Q: The target is a type I restriction modification DNA specificity domain-containing protein from Eubacteriales.

Target sequence: MSTLGEISTIKTGKLNSEAAAINGIYPFFTCSQETYRTNTFSFDQEAVLLAGNNASAIYPLKIYCGKFDVYQRTYVISSNNRFVSNKQLYFVLKQQLNEFKGISSGTTTKFLTMKILTPIPVVIAPEDIATSFINITNKIFETIFQNQREIEHLRELQMIVLGELSRD

Starting minibinder: MSDDEEREIEELYDRMLELVFRMFASGLLPEQEDTIEEIDETLDKLQKTDDEREKRRYRRRLRRLMRRLERALR

Predicted complex (target, then binder):
């Protein structure tokens, strides 16, 4: 058993909300459920993105691998332990956020501070179990990403066809 | 694929990942790797087919496989 603070690197973004650009090249992760775009990247890695603000007991939580940039109140969390993957951290945080939501009665708005995040317990599983989880989740996420790219390609072809039919 | 079918696929992946994490937390994951791989493969096939008979077959198989994981967690 370890803690998030011991086995992960926790950083924040540096951009303000004005960095969002409709035609931006890279994902821009903010405290919104929506993923915006921007023209810069400060990160090129796999990471868990966790909003620090709680306006309605909802803290958007995402996982991404690639080039991206981040709003100043959003955390960028990545494991520095070979037996704890970022997919594991994603689910640990997802479970923890459900517990926060159950405790919060809506009487206070709470920012997720480093003092709240760093003691979150994280299991370091035996090697065979950790390896199994890493291999299985990597395969599943690869399937998800490949299928999502195929869907986006088909939608692009459909838009081209509809555009051709609409001409004149 | 319709928006309803796309949402169904997303929900099935979310459910599978939740079960995988629970099995990991319970130390049962290595025992269930083959079942989880079959679920992933069946979801991939369900997403890619246009045949309604195959879709019904894949959905039935997914329900059976998901129940197998759920029973192992009890």
């Amino acid at each position: 058993m370890s803690t998030l603070g011991e086995i992960s690197t926790i950083k924040t973004g540096k951009l303000n909300s004005e960095a969002a650009a409709i035609n931006g090249i890279y994902p821009f992760f903010t405290c919104s459920q929506e993923t915006y775009r921007t023209n810069t990247f400060s990160f090129d890695q796999e990471a868990v993105l966790l909003a620090g603000n709680n306006a309605s007991a909802i803290y958007p939580l995402k996982i991404y691998c690639g080039k991206f940039d981040v709003y100043q109140r959003t955390y960028v969390i990545s494991s520095n332990n070979r037996f704890v993957s970022n997919k594991q951290l994603y689910f640990v945080l997802k479970q923890q956020l459900n517990e926060f939501k159950g405790i919060s009665s809506g009487t206070t708005t709470k920012f997720l501070t480093m003092k709240i995040l760093t003691p979150i317990p994280v299991v370091i599983a035996p090697e065979d179990i950790a390896t199994s989880f890493i291999n299985i989740t990597n395969k599943i996420f690869e399937t998800i990403f490949q299928n999502q790219r195929e869907i986006e390609h088909l939608r692009e072809l459909q838009m081209i066809v509809l555009g051709e039919l609409s001409r004149d | 694929m319709s928006d309803d079918e796309e949402r169904e696929i997303e929900e099935l992946y979310d459910r599978m990942l939740e079960l995988v994490f629970r099995m990991f937390a319970s130390g049962l994951l290595p025992e269930q790797e083959d079942t989880i791989e079959e679920i992933d493969e069946t979801l991939d096939k369900l997403q890619k087919t246009d045949d309604e008979r195959e879709k019904r077959r894949y959905r039935r198989r997914l329900r059976r496989l998901m129940r197998r994981l759920e029973r192992a967690l009890r």

Every structure and outcome here is computed, not measured.

Would the F21L, F24S, E33D variant hurt the binder's grip?

A: Yes, predicted binding is far weaker. On binder helix 1, F21 lies against target F91, V92 and F133, and F24 against target Q88, A125, I129 and F133. Leucine settles differently, serine keeps only F133, and on helix 2, D33 loses glutamate's hydrogen bond to target S132. The starting design remains the template.

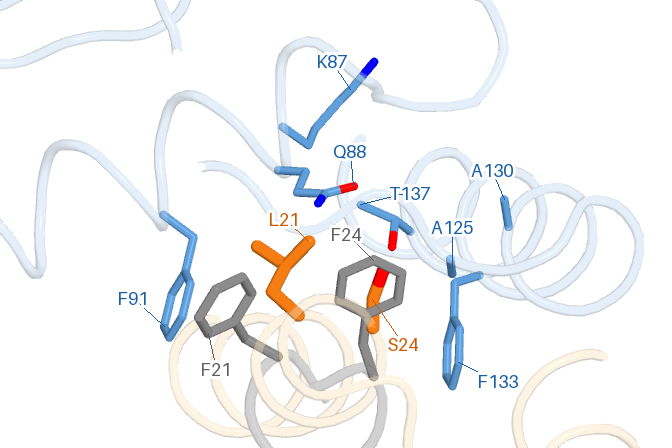
F21L and F24S near target F91, A125 and F133, with old side chains gray, new ones orange and target residues blue. Each close-up shows one of several predicted models, with close polar atoms joined by dashes; only those that persist from model to model count as bonds in the text.

Q: Characterise the effect of Y13L, F24M, D44E.

A: Neutral: modelled binding is about the same, so the template stays. Binder L13 preserves packing against target I140 and I144, and M24 still reaches target Q88 and F133. Binder E44 trades contacts with target T143 and N147 for a salt bridge to K139.

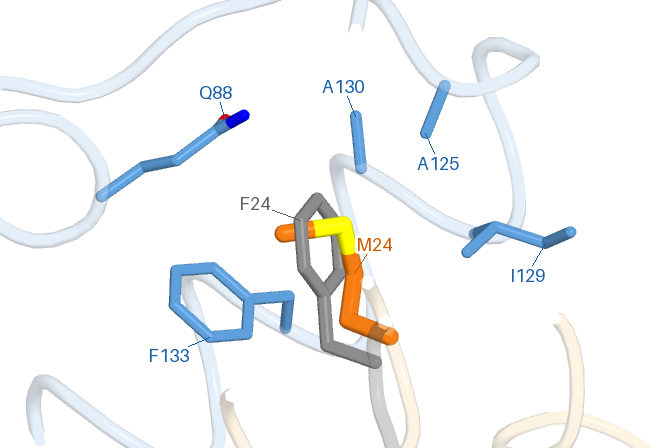
F24M beside target Q88, I129 and F133.

Q: Would F24S, G27Y, E33Y be considered affinity-maturing?

A: No, predicted affinity drops sharply. The variant removes the binder's F24 ring and puts bulky tyrosines at loop position 27, beside target I129, and at 33. No reliable complex emerges, so contacts cannot explain the loss.

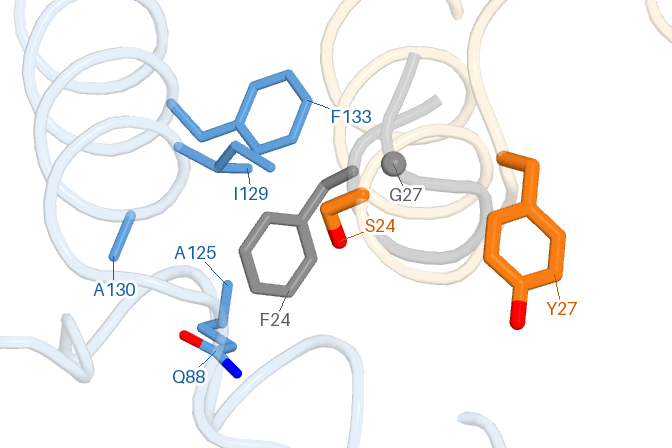
F24S and G27Y with target A125, I129 and F133.

Q: What happens if we go with F21L, F24M, E33L?

A: Binding is expected to get much weaker. Binder L21 loses target V92, M24 loses I129, and L33 cannot hydrogen-bond to S132. Methionine at 24 was tolerated earlier, casting suspicion on the other replacements.

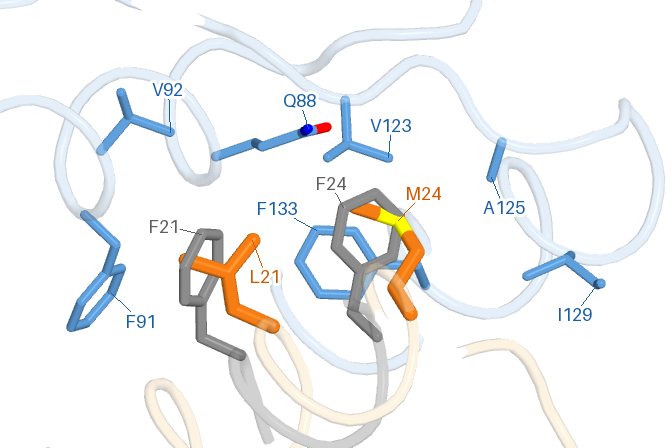
F24M and F21L among target F91, V92 and F133.

Q: Would F24T, I36Q, K48R hurt the grip?

A: Yes, predicted binding suffers badly. The binder's short T24 misses target Q88 and A125, polar Q36 only grazes target I136, and R48 finds no stable partner. Lost hydrophobic packing plausibly outweighs new salt bridges to target K139.

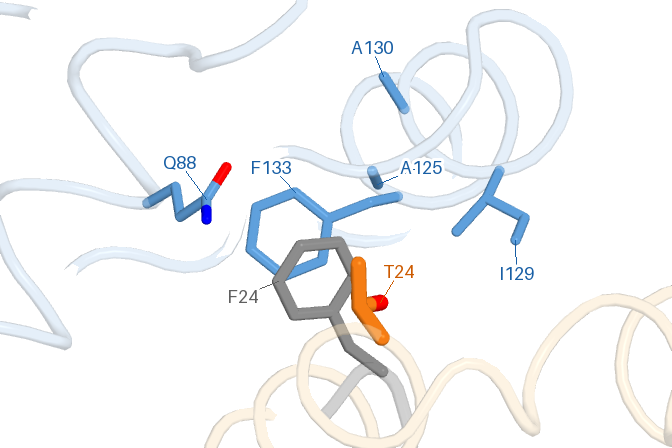
F24T near target Q88, A125 and I129.

Q: How would you characterise F21I?

A: Unfavourable: modelled binding weakens. Binder I21 keeps target F91 and F133 but loses V92. This lone replacement suggests that a branched aliphatic chain fills the aromatic patch less well than a ring.

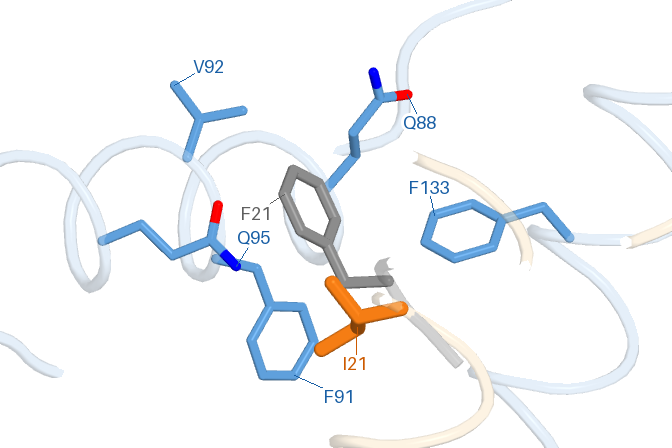
F21I facing target F91, V92 and F133.

Q: Is D14E an affinity-maturing change?

A: Yes, predicted affinity rises, and this becomes the template. Neither residue at this helix 1 position holds a lasting target contact, so the cause is unclear. The binder repositions, its L17 meeting target T137 and its D40 pairing with target K139.

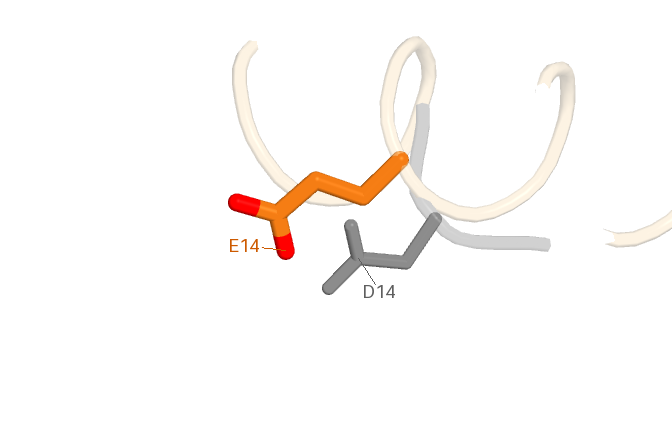
D14E, with no target residue close enough to draw.

Q: What happens with F24Y, L29F, Q47R?

A: Modelled binding improves, giving a new template. Binder Y24 keeps a ring against target F133, while F29 extends leucine's F133 contact to S132 and I136. Binder R47 touches target T143 but gives up glutamine's hydrogen bonds, and E14 now pairs with target K94. Broader aromatic packing may help, though no replacement is isolated.

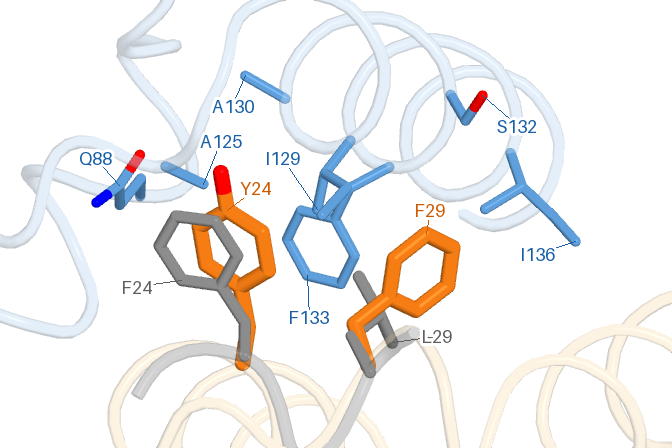
F24Y and L29F around target A125, F133 and I136.

Q: Would D3E, E10N, D40G weaken the binder's hold?

A: Yes, greatly, in the prediction. Binder E3 gains a salt bridge to target R155, and N10 meets target N147 and Q148. However, G40 forfeits aspartate's packing on target I136 and I140 and its bridge to K139. Glycine may also loosen helix 2.

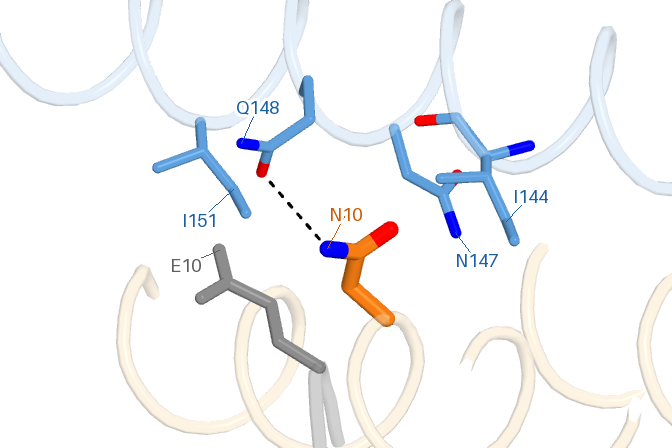
E10N near target N147 and Q148, with the old binder overlaid on the new pose.

Q: Characterise the effect of F21L on this template.

A: Strongly unfavourable for predicted binding. Binder F21 here spans target K87, Q88, F91, F133, T137 and F141, whereas leucine reaches only F91 and V92. Being hydrophobic is apparently not enough without the ring's breadth.

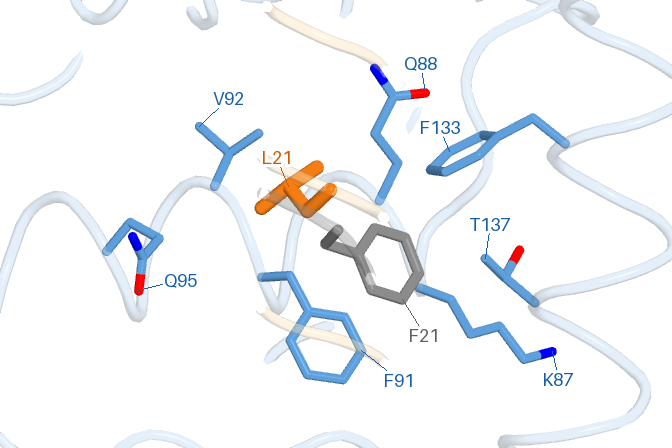
F21L amid target F91, V92 and F133.

Q: Would D3E, E6L, L17G count as affinity maturation?

A: Yes, computed affinity improves, and this is the new template. Binder E3 pairs with target R155, and L6 nestles against target N147, E150 and I151, where glutamate only brushed I151. Binder G17 surrenders leucine's packing on target F91, F141 and I144. The new grip at the start of helix 1 may compensate as the binder resettles.

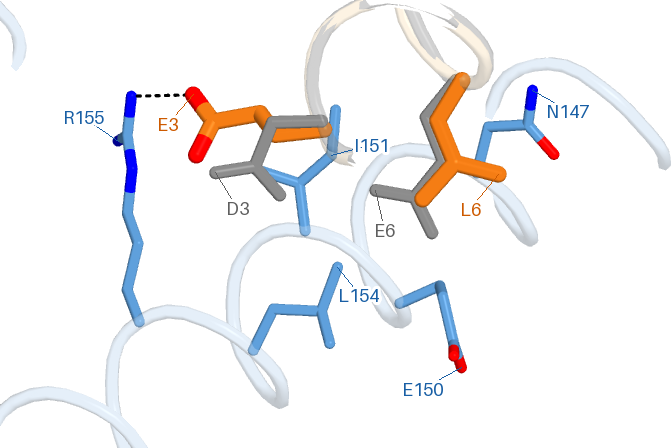
E6L and D3E by target I151 and R155, with the old binder overlaid on the new pose.

Q: What if we go with E14L, F21D, R47Y?

A: Predicted binding gets far weaker, with no dependable pose to inspect. The replacements remove the charges behind the binder's salt bridges from E14 to target K94 and from R47 to target E142. Aspartate at 21 would also put a charge in a hydrophobic patch, probably at a cost.

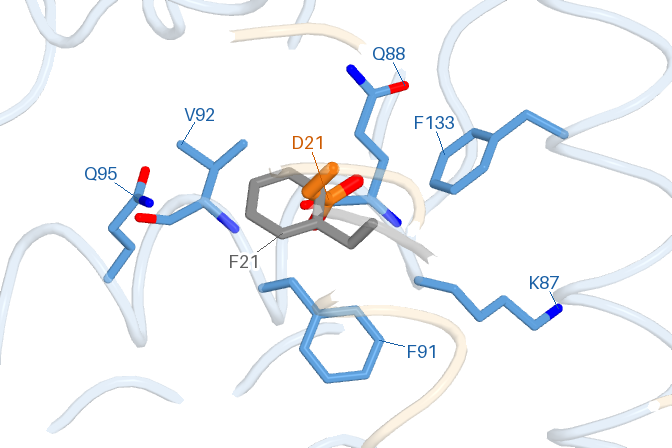
F21D near target F91, V92 and F133, with the variant overlaid on the earlier pose.

Q: Would Y13V, Y24H, F29V hurt the grip?

A: Yes, modelled binding falls steeply. Binder V13 loses target T143, and V29 loses I129. Binder H24 drops tyrosine's hydrogen bond to the target A125 backbone, along with I129 and A130. Shrinking these rings together probably leaves the surface underfilled.

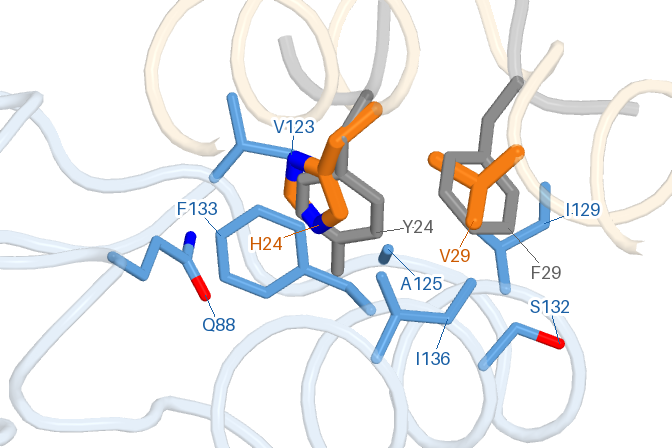
Y24H and F29V near target A125, I129 and F133.

Q: Characterise L6E, E14D, F29L.

A: Unfavourable: predicted binding declines. Binder E6 loses leucine's contacts around target I151, and L29 lets go of target I129 and S132. Binder D14 still engages target Y90 and K94, so lost packing seems the likelier cause.

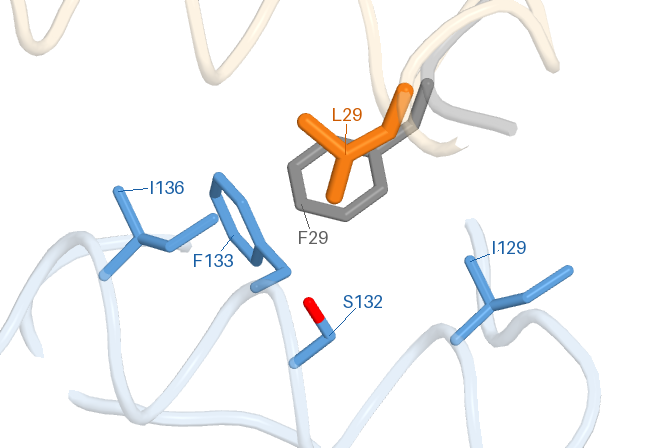
F29L beside target I129, S132, F133 and I136.

Q: Would V20L mature affinity?

A: No, predicted affinity stays roughly flat, and the template is kept. Binder position 20 swaps target F133 for I136, apparently an even hydrophobic trade.

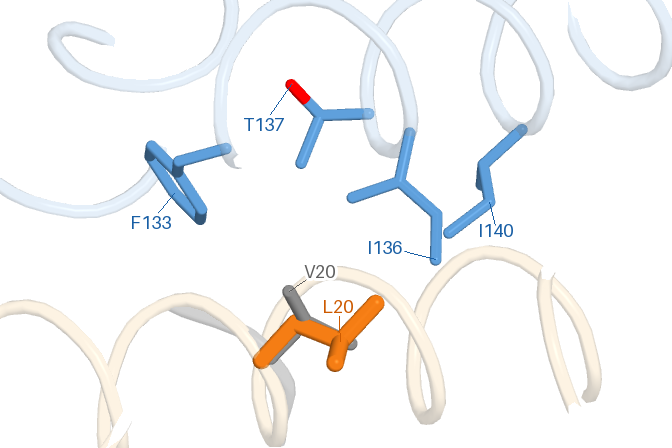
V20L near target F133 and I136.

Q: Which design is best overall?

A: The template carrying D3E, E6L, D14E, L17G, F24Y, L29F and Q47R. It is predicted to bind far better than the start, with a confidently modelled interface.

Final sequence: MSEDELREIEELYERMGELVFRMYASGLFPEQEDTIEEIDETLDKLRKTDDEREKRRYRRRLRRLMRRLERALR

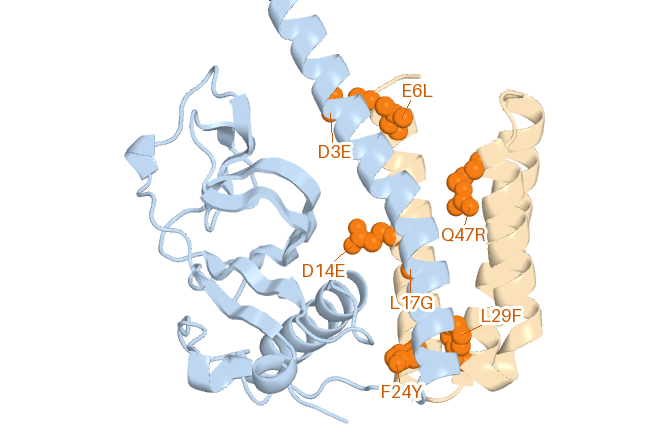
The final complex, target pale blue and binder pale orange, with changed side chains as orange spheres.

Q: What does this target want from a binder?

A: The predictions favour aromatic cover around target F133. Binder F21, against target F91, V92 and F133, has the clearest support, since both leucine and isoleucine fare worse on their own. Evidence from combined replacements favours tyrosine at binder 24, reaching the target A125 backbone, and phenylalanine at 29, over target I129 and I136. Binder 13 suits a sizeable hydrophobic side chain against target I140 and I144, as does 6 against target I151, while 20 accepts valine or leucine.

Around this core, the favoured design pairs binder E3 with target R155, E14 and E18 with K94, D40 and D44 with K139, and R47 with E142. The predictions argue against losing the ring at binder 21 and, less directly, against small polar residues at 24 or glycine at 40. Extra salt bridges do not seem to make up for an underfilled core.